# Tuning a minibinder against a DUF2141 protein

The target is a DUF2141 domain-containing protein from Sphingobacteriales bacterium UPWRP_1.

Target sequence: MTTFFAGLLLLNLLTLPTATPETKPLTITVQQLTNTTATIYIAVYNKAEGFGQNTAIYRGAQVTPNGKNSATAVIPDLAYGTYAVALFQDVNGNGKLDTGFFGIPKEPYGFSNNFKPVFSGPTFEKCRFNYSEQNALVVISLIQ

Starting minibinder sequence: DLERYREEVRARARRAGFEVEDLVLFEDPETGLVILDVRRRSKRPGLPGPLAFVAADWETAIDLFERFVRRLAEELAAQ

Folding the sequences together gives this model.
Amino acid sequence: MTTFFAGLLLLNLLTLPTATPETKPLTITVQQLTNTTATIYIAVYNKAEGFGQNTAIYRGAQVTPNGKNSATAVIPDLAYGTYAVALFQDVNGNGKLDTGFFGIPKEPYGFSNNFKPVFSGPTFEKCRFNYSEQNALVVISLIQ
Amino acid sequence: DLERYREEVRARARRAGFEVEDLVLFEDPETGLVILDVRRRSKRPGLPGPLAFVAADWETAIDLFERFVRRLAEELAAQ
């Protein structure tokens, strides 16, 4: 009698994943909404290359205000580190991040650090923040 | 109970022509929000990720997801 099944079972148990500490979910609160129904698209970037472009989005989220002048998104399972957030409100309902002047959406928008692109476009370096257990809330005021 | 929501998400995606390979369903006790997080496992074009749909309840989060995948299917059909 061969015992091949016992050996295979033991090998599978040796490959169990190592538990990692959970991170505090990143909370992103968007304020100063004038449109209280249109969906907000949120993009989290982890590097400067491709910042503001759909192809470089590291984590994305969608949320609706549900009749309120603010909205909150939560991003779980995000490693602590350096990120930047860009977001827009899809007021025309097309579901796309339309690029306009300086690559900025033509719709209401916002960036982490509440960066306002007056003379130059947004950059990762101007919008970056350190996400940690002590700093897991980002508050962004929507620019109309 | 979460398995019912996972099955509903996959059913709505299939009706739009997509397969969802990895879903994370998270209920955040601090905010009371639910997060439907669609994780990318496939290199198939047209289904971006990871992308989260955040709402006060699962029906609303799933409706957000369905609206997104239907719009995406329409865009791909127009190419």

No affinity measurements support what follows: the structures and outcomes are all computational predictions.

## Trial 1: R40P and V54I

The binder substitutions R40P and V54I make predicted affinity fall sharply. On the binder's third strand, I54 keeps valine's backbone hydrogen bond to target Q62 and its contacts with V63 and A73. Position 40 has no steady target contact in either form, yet binder F26 and D28 lose their hold. Proline lacks an amide hydrogen, so it may distort the second strand and shift the first.

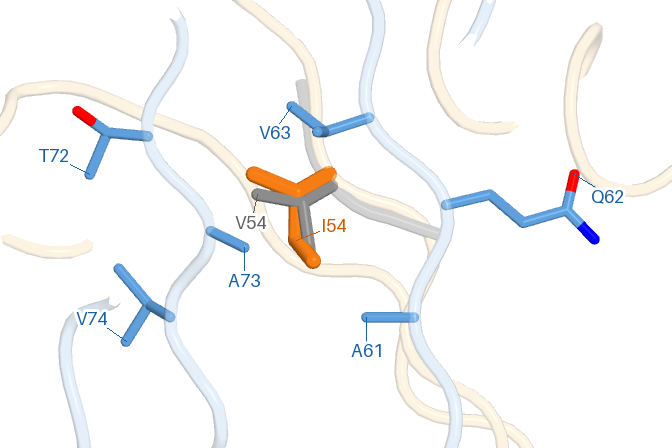
V54I is shown near target Q62, V63 and A73, with the old side chain gray, the new one orange and target residues blue. The close-ups each come from a single predicted structure, whose polar contacts are dashed; a bond that most other predictions lack is treated as absent in the text.

## Trial 2: R39K, A52V and R71E

With R39K, A52V and R71E, the design scores far below the parent sequence, the best design so far. In the parent, R39 forms a salt bridge with target D77, A52 pairs its backbone with target G60 and Q62, and R71 hydrogen-bonds to target Y41 and G93. The variant cannot be placed reliably on the target, so the responsible change is unknown.

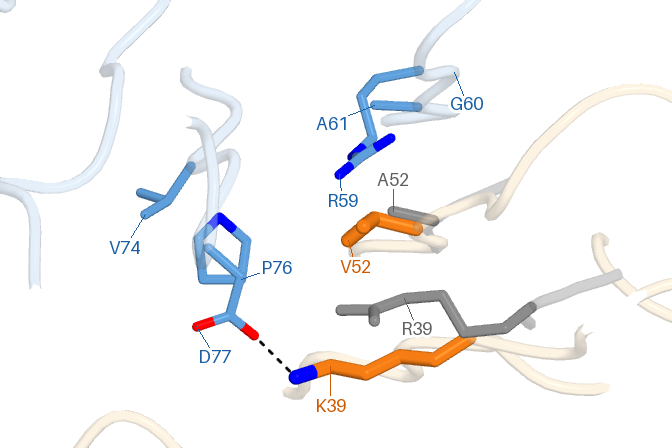
A52V and R39K appear with target G60, A61 and D77.

## Trial 3: F26V and V54Q

Combining F26V with V54Q is predicted to be very damaging. On the first strand, the smaller valine loses phenylalanine's contacts with target P25 and P76. Q54 adds a hydrogen bond to the backbone of target V74, but binder D37 loses its salt bridge to target R59. Shortening one side chain and putting a polar amide among nonpolar neighbors may both be costly.

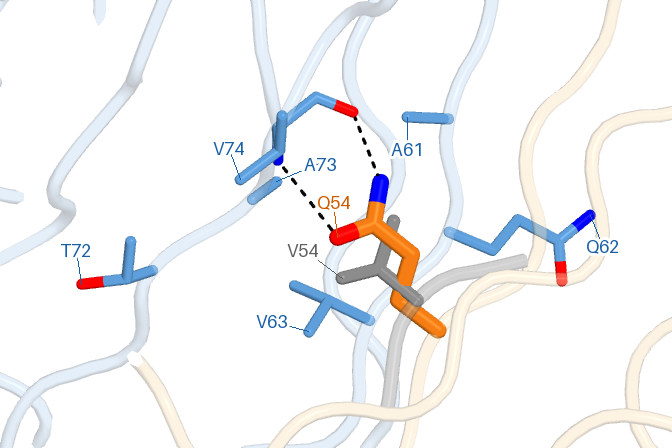
V54Q is drawn among target V63, A73 and V74.

## Trial 4: D28Q and P50T

The D28Q and P50T variant underperforms badly in silico. The parent's D28 rests against target V74, while P50, in the loop before the third strand, touches target R59 and bonds to the G60 backbone. Proline's rigidity may help align that strand, but no dependable complex emerges to test the idea.

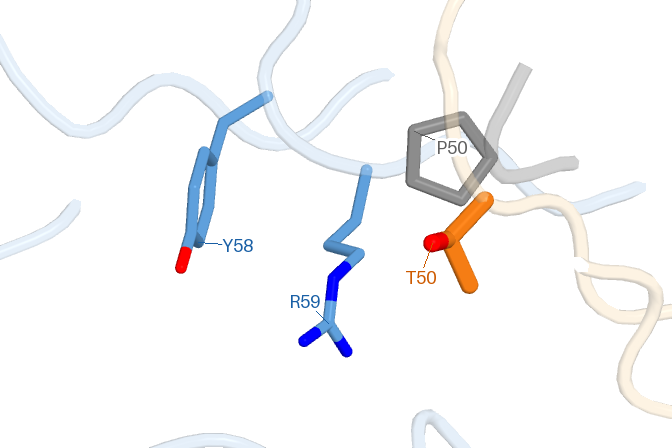
P50T is shown beside target Y58 and R59.

## Trial 5: L64Y and R67H

After L64Y and R67H, the design is expected to be a much weaker binder. Both original residues sit on the second helix and only graze the target, L64 near T39 and Q62 through T64, and R67 near T39. Such light contacts do not explain why the variant has no reliable binding mode.

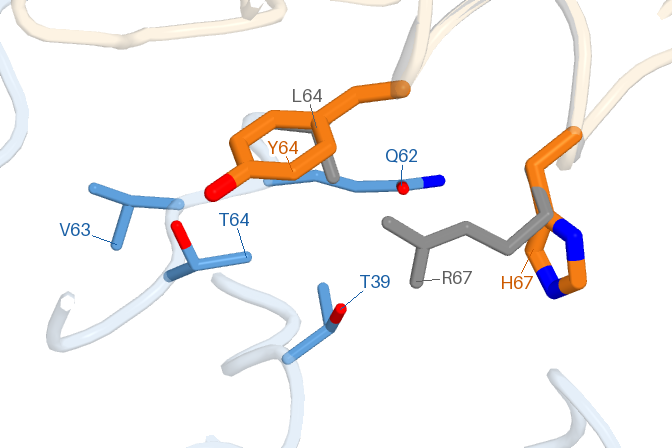
L64Y and R67H are overlaid on the parent's pose near target T39, V63 and T64.

## Trial 6: T31R, P50S and A52Q

Together, T31R, P50S and A52Q send predicted affinity far down. The parent's loop residue T31 merely brushes target V74, whereas P50 and A52 both bond to the backbone of target G60. The variant's placement is uncertain, though a looser loop and a bulkier residue 52 could disturb that strand pairing.

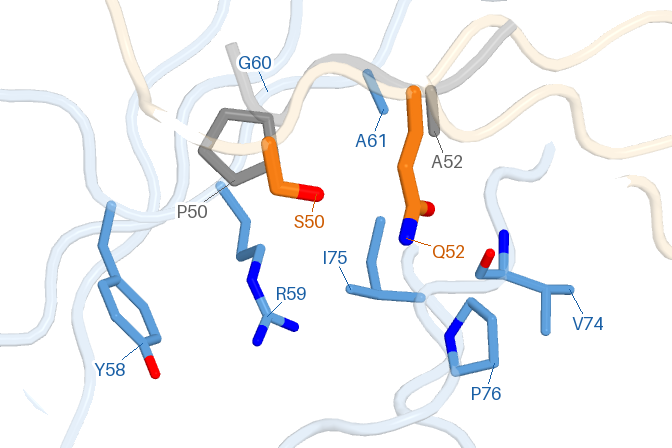
A52Q and P50S appear alongside target R59, G60 and A61.

## Trial 7: F53Y and R71T

F53Y with R71T scores far below the parent sequence. Y53 lies against target Q62, as phenylalanine does. T71, however, loses arginine's hydrogen bonds to target Y41 and the G93 backbone, along with its contacts to N94 and G95. Binder P50 also slips off target R59. The likeliest cause is that threonine is too short to reach the target from the second helix.

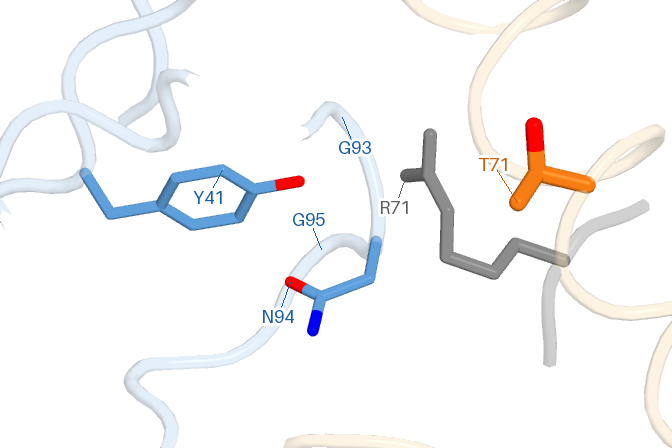
R71T is drawn with target Y41, G93, N94 and G95.

## Trial 8: R39Y, A52Y and F53N

Introducing R39Y, A52Y and F53N is predicted to be severely damaging. The binder gives up the charge that pairs with target D77, the small side chain beside target A61 and the ring against target Q62. With no trustworthy complex to inspect, any of these could be responsible.

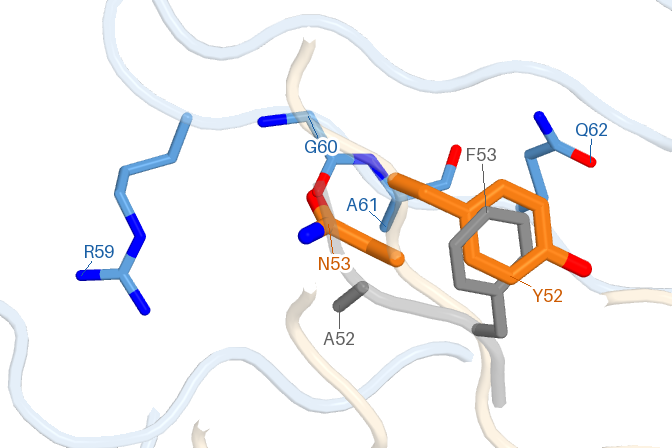
F53N and A52Y are superimposed on the parent's pose by target G60, A61 and Q62.

## Trial 9: V54Y and E75Y

V54Y and E75Y yield what is expected to be a far weaker binder. In the parent, V54 nestles against target V63 and A73, and E75 on the second helix touches target K96. The variant finds no convincing placement, perhaps because tyrosine is too large for the space at position 54.

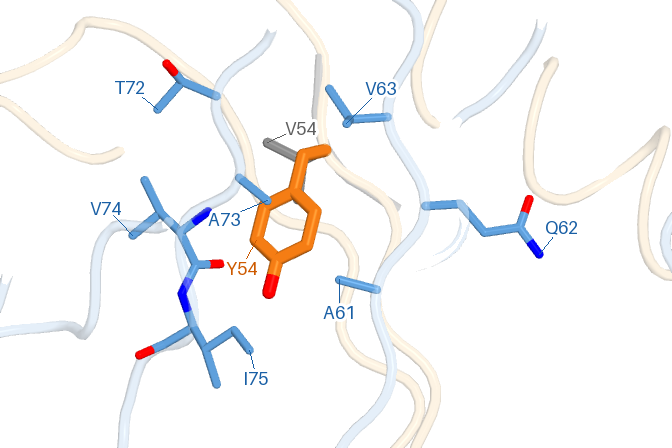
V54Y is laid onto the parent's pose among target Q62, V63 and A73.

## Trial 10: L33I and E75V

With L33I and E75V, predicted affinity falls steeply. The parent's second-strand L33 meets target T72, and its E75 meets target K96, but the new contacts cannot be modelled with confidence. Isoleucine's different branching may fit poorly, or valine may unsettle the helix.

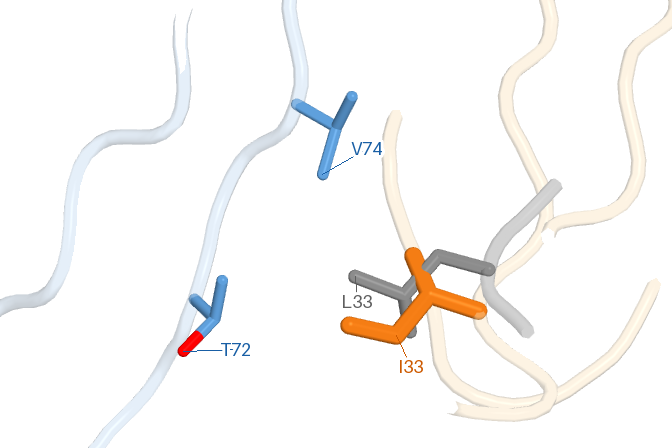
L33I is shown next to target T72 and V74.

## Trial 11: F26R and R71Y

The pair F26R and R71Y underperforms by a wide margin in silico. R26 keeps target P76, loses P25 and gains a salt bridge to D77, although binder D37 now lies near that same negative charge. Y71 touches target G95 and bonds to its backbone, but lacks arginine's bonds to Y41 and G93. Binder V54 also loses target V63. The new polar contacts apparently fail to cover these costs.

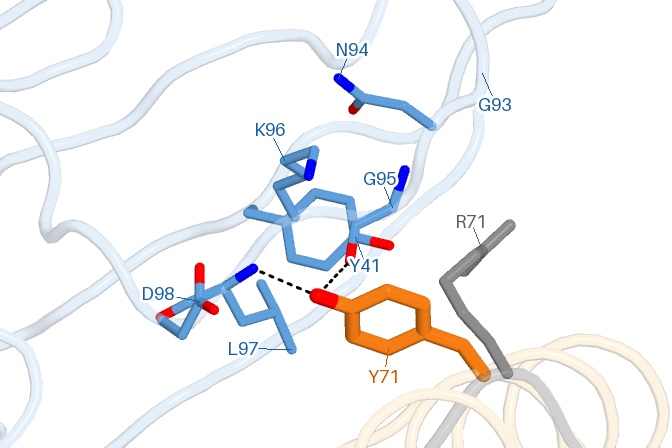
R71Y appears with target Y41, G93 and G95.

## Trial 12: I35Y and F68W

I35Y plus F68W scores far below the parent sequence. The original I35, on the second strand, fits against target V74 and P76, while helical F68 only skims target Q62. Larger aromatic groups might crowd the interface or the binder's own core, but the modelled complex is too uncertain to say.

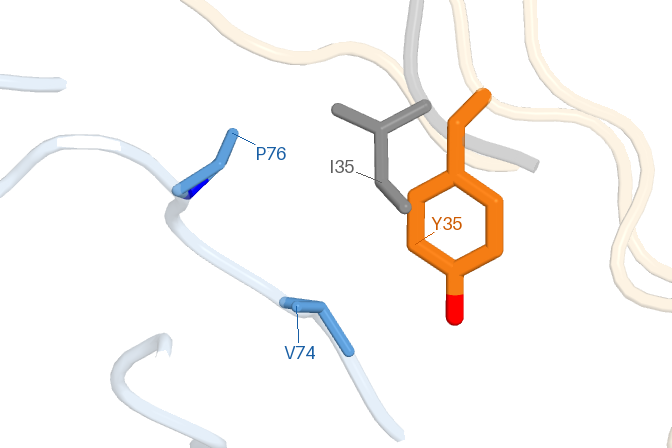
I35Y is drawn beside target V74 and P76.

## Trial 13: D28L and A52G

D28L and A52G lower predicted affinity, though less drastically than the earlier substitutions. L28 retains the contact with target V74. G52 keeps the backbone bonds to target G60 and Q62 but has no methyl group to set against A61, and binder F26 loses target P25. Glycine's flexibility may also weaken the pairing strand.

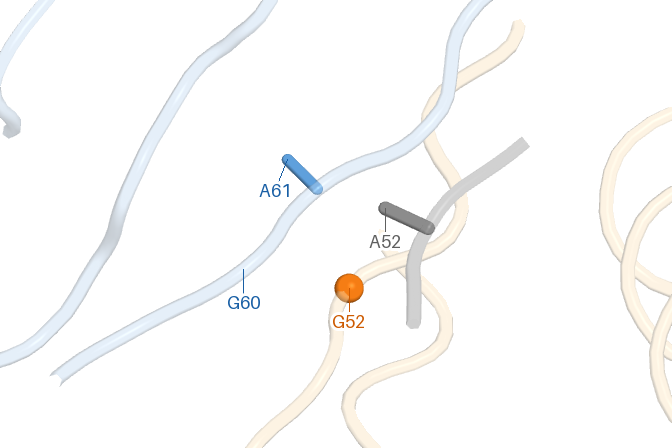
A52G is shown with target G60 and A61.

## Trial 14: L36I, L51V and V54I

The L36I, L51V and V54I variant outperforms the parent sequence in silico, and all three substitutions carry forward. Position 36 has no steady target contact before or after. V51 keeps target G60 but lets go of A61, and I54 preserves the contacts with target Q62, V63 and A73. Elsewhere, binder D37 gains target P76 and binder R39 no longer sits near the like-charged target R59, while binder F26 and A52 lose target P25 and A61, respectively.

Valine and isoleucine favor strands more than leucine does, so the sheet may be steadier, though no single substitution can take the credit. V54I also appears in trial 1, which points to R40P as the likely problem there.

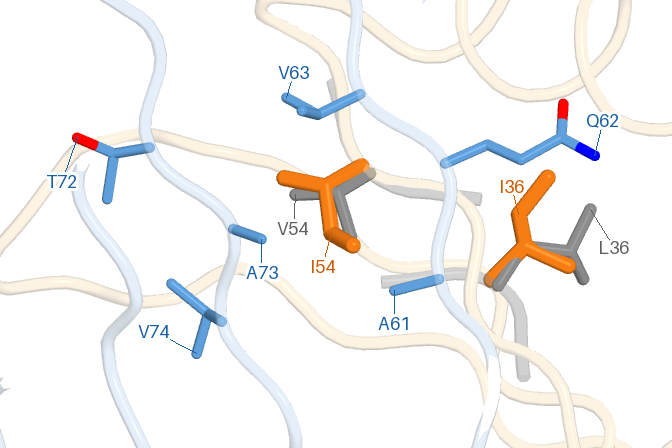
V54I and L36I are shown with target Q62, V63 and A73.

## Trial 15: D37I and A56S

On the new parent sequence, D37I and A56S are predicted to be highly damaging. Beforehand, D37 leans on target P76, and loop residue A56 hardly reaches target N66. The variant has no dependable docked structure, and these contacts offer no clear reason why.

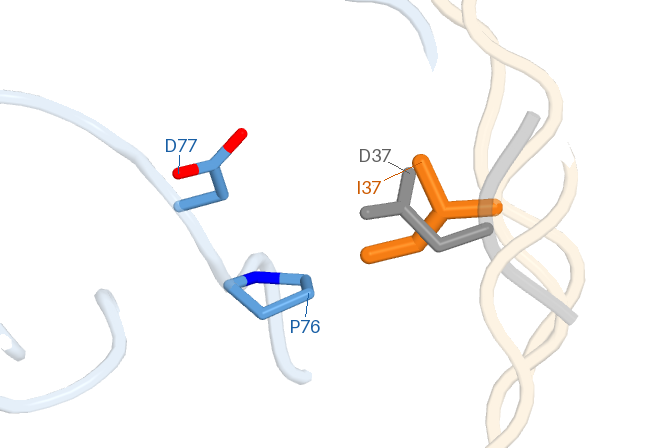
D37I is overlaid on the parent's pose near target P76 and D77.

## Trial 16: R6E and F26L

With R6E and F26L, predicted affinity rises, and both join the parent sequence. L26 holds target P76 just as phenylalanine does, suggesting that a ring is unnecessary there. Position 6, on the first helix, makes no lasting target contact with either charge. The contacts do not explain the gain, which could come from either substitution.

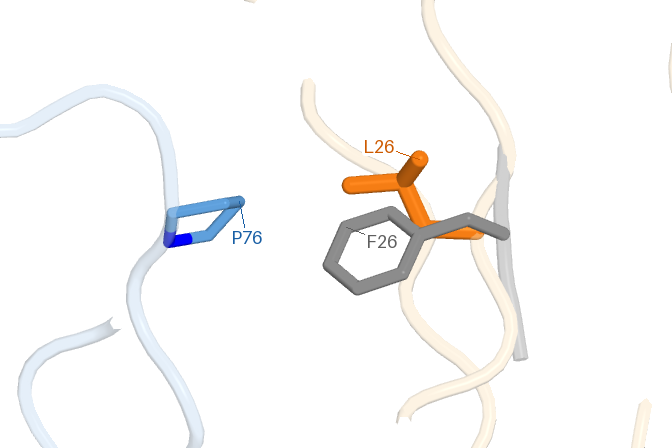
F26L is drawn beside target P76.

## Trial 17: L33K, F53L and T60I

Carrying L33K, F53L and T60I, the design is expected to be a much weaker binder. In the parent, L33 meets target T72, F53 lies against target Q62, and helical T60 brushes target T64. The variant cannot be positioned reliably, but a new charge at 33 or the lost ring at 53 could each contribute.

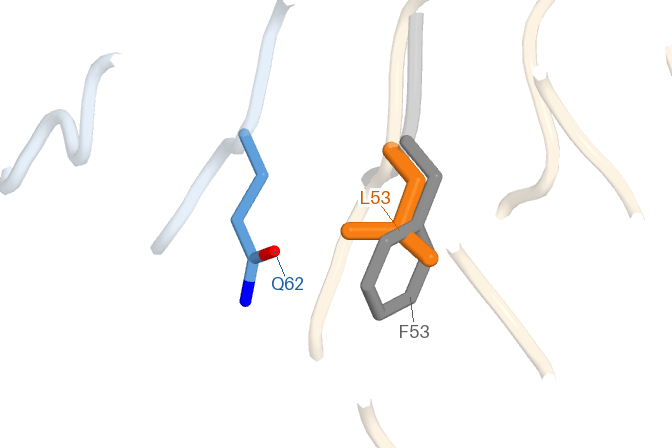
F53L is superimposed on the parent's pose beside target Q62.

## What this target wants from a binder

The best design comes from trial 16. It carries R6E, F26L, L36I, L51V and I54 in place of V54, scores above the starting design and has a confidently predicted interface.

Final sequence: DLERYEEEVRARARRAGFEVEDLVLLEDPETGLVIIDVRRRSKRPGLPGPVAFIAADWETAIDLFERFVRRLAEELAAQ

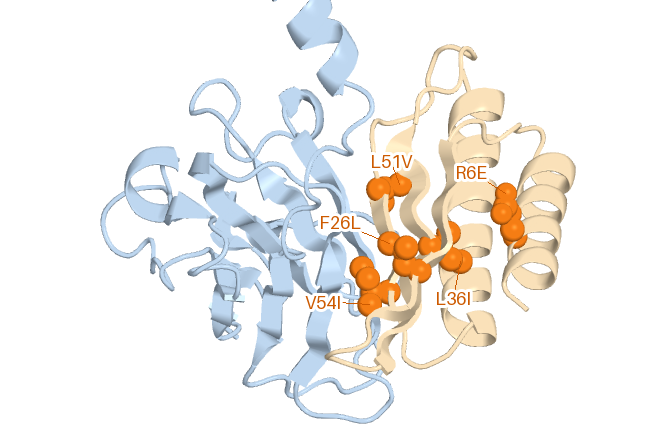
The final complex shows the target in pale blue and the binder in pale orange, with side chains that differ from the start as orange spheres.

The predictions favor a binder whose residues 50 to 54 pair backbone to backbone with target G60 and Q62. The preferred pattern is proline at 50, valine at 51, a small alanine at 52, an aromatic ring at 53 and a medium-sized, branched hydrophobic residue at 54, facing target V63 and A73.

Beside that strand, they favor aliphatic side chains at binder positions 26, 33 and 35, covering target P76, T72 and V74, with binder D28 and D37 also touching this surface. Binder L64 settles against target T39, V63 and T64. Long arginines supply the polar anchors: binder R39 pairs with target D77, and binder R71 reaches target Y41 and the loop from G93 to G95.

The predictions disfavor variants with proline in the second strand, glycine or larger residues at 52, glutamine at 54, tyrosine at 35, 54 or 64, or a replacement for either anchoring arginine. Every trial combines substitutions, so these preferences remain inferences. At the interface itself, the computed gains accompany modest swaps between hydrophobic residues that leave the strand pairing intact.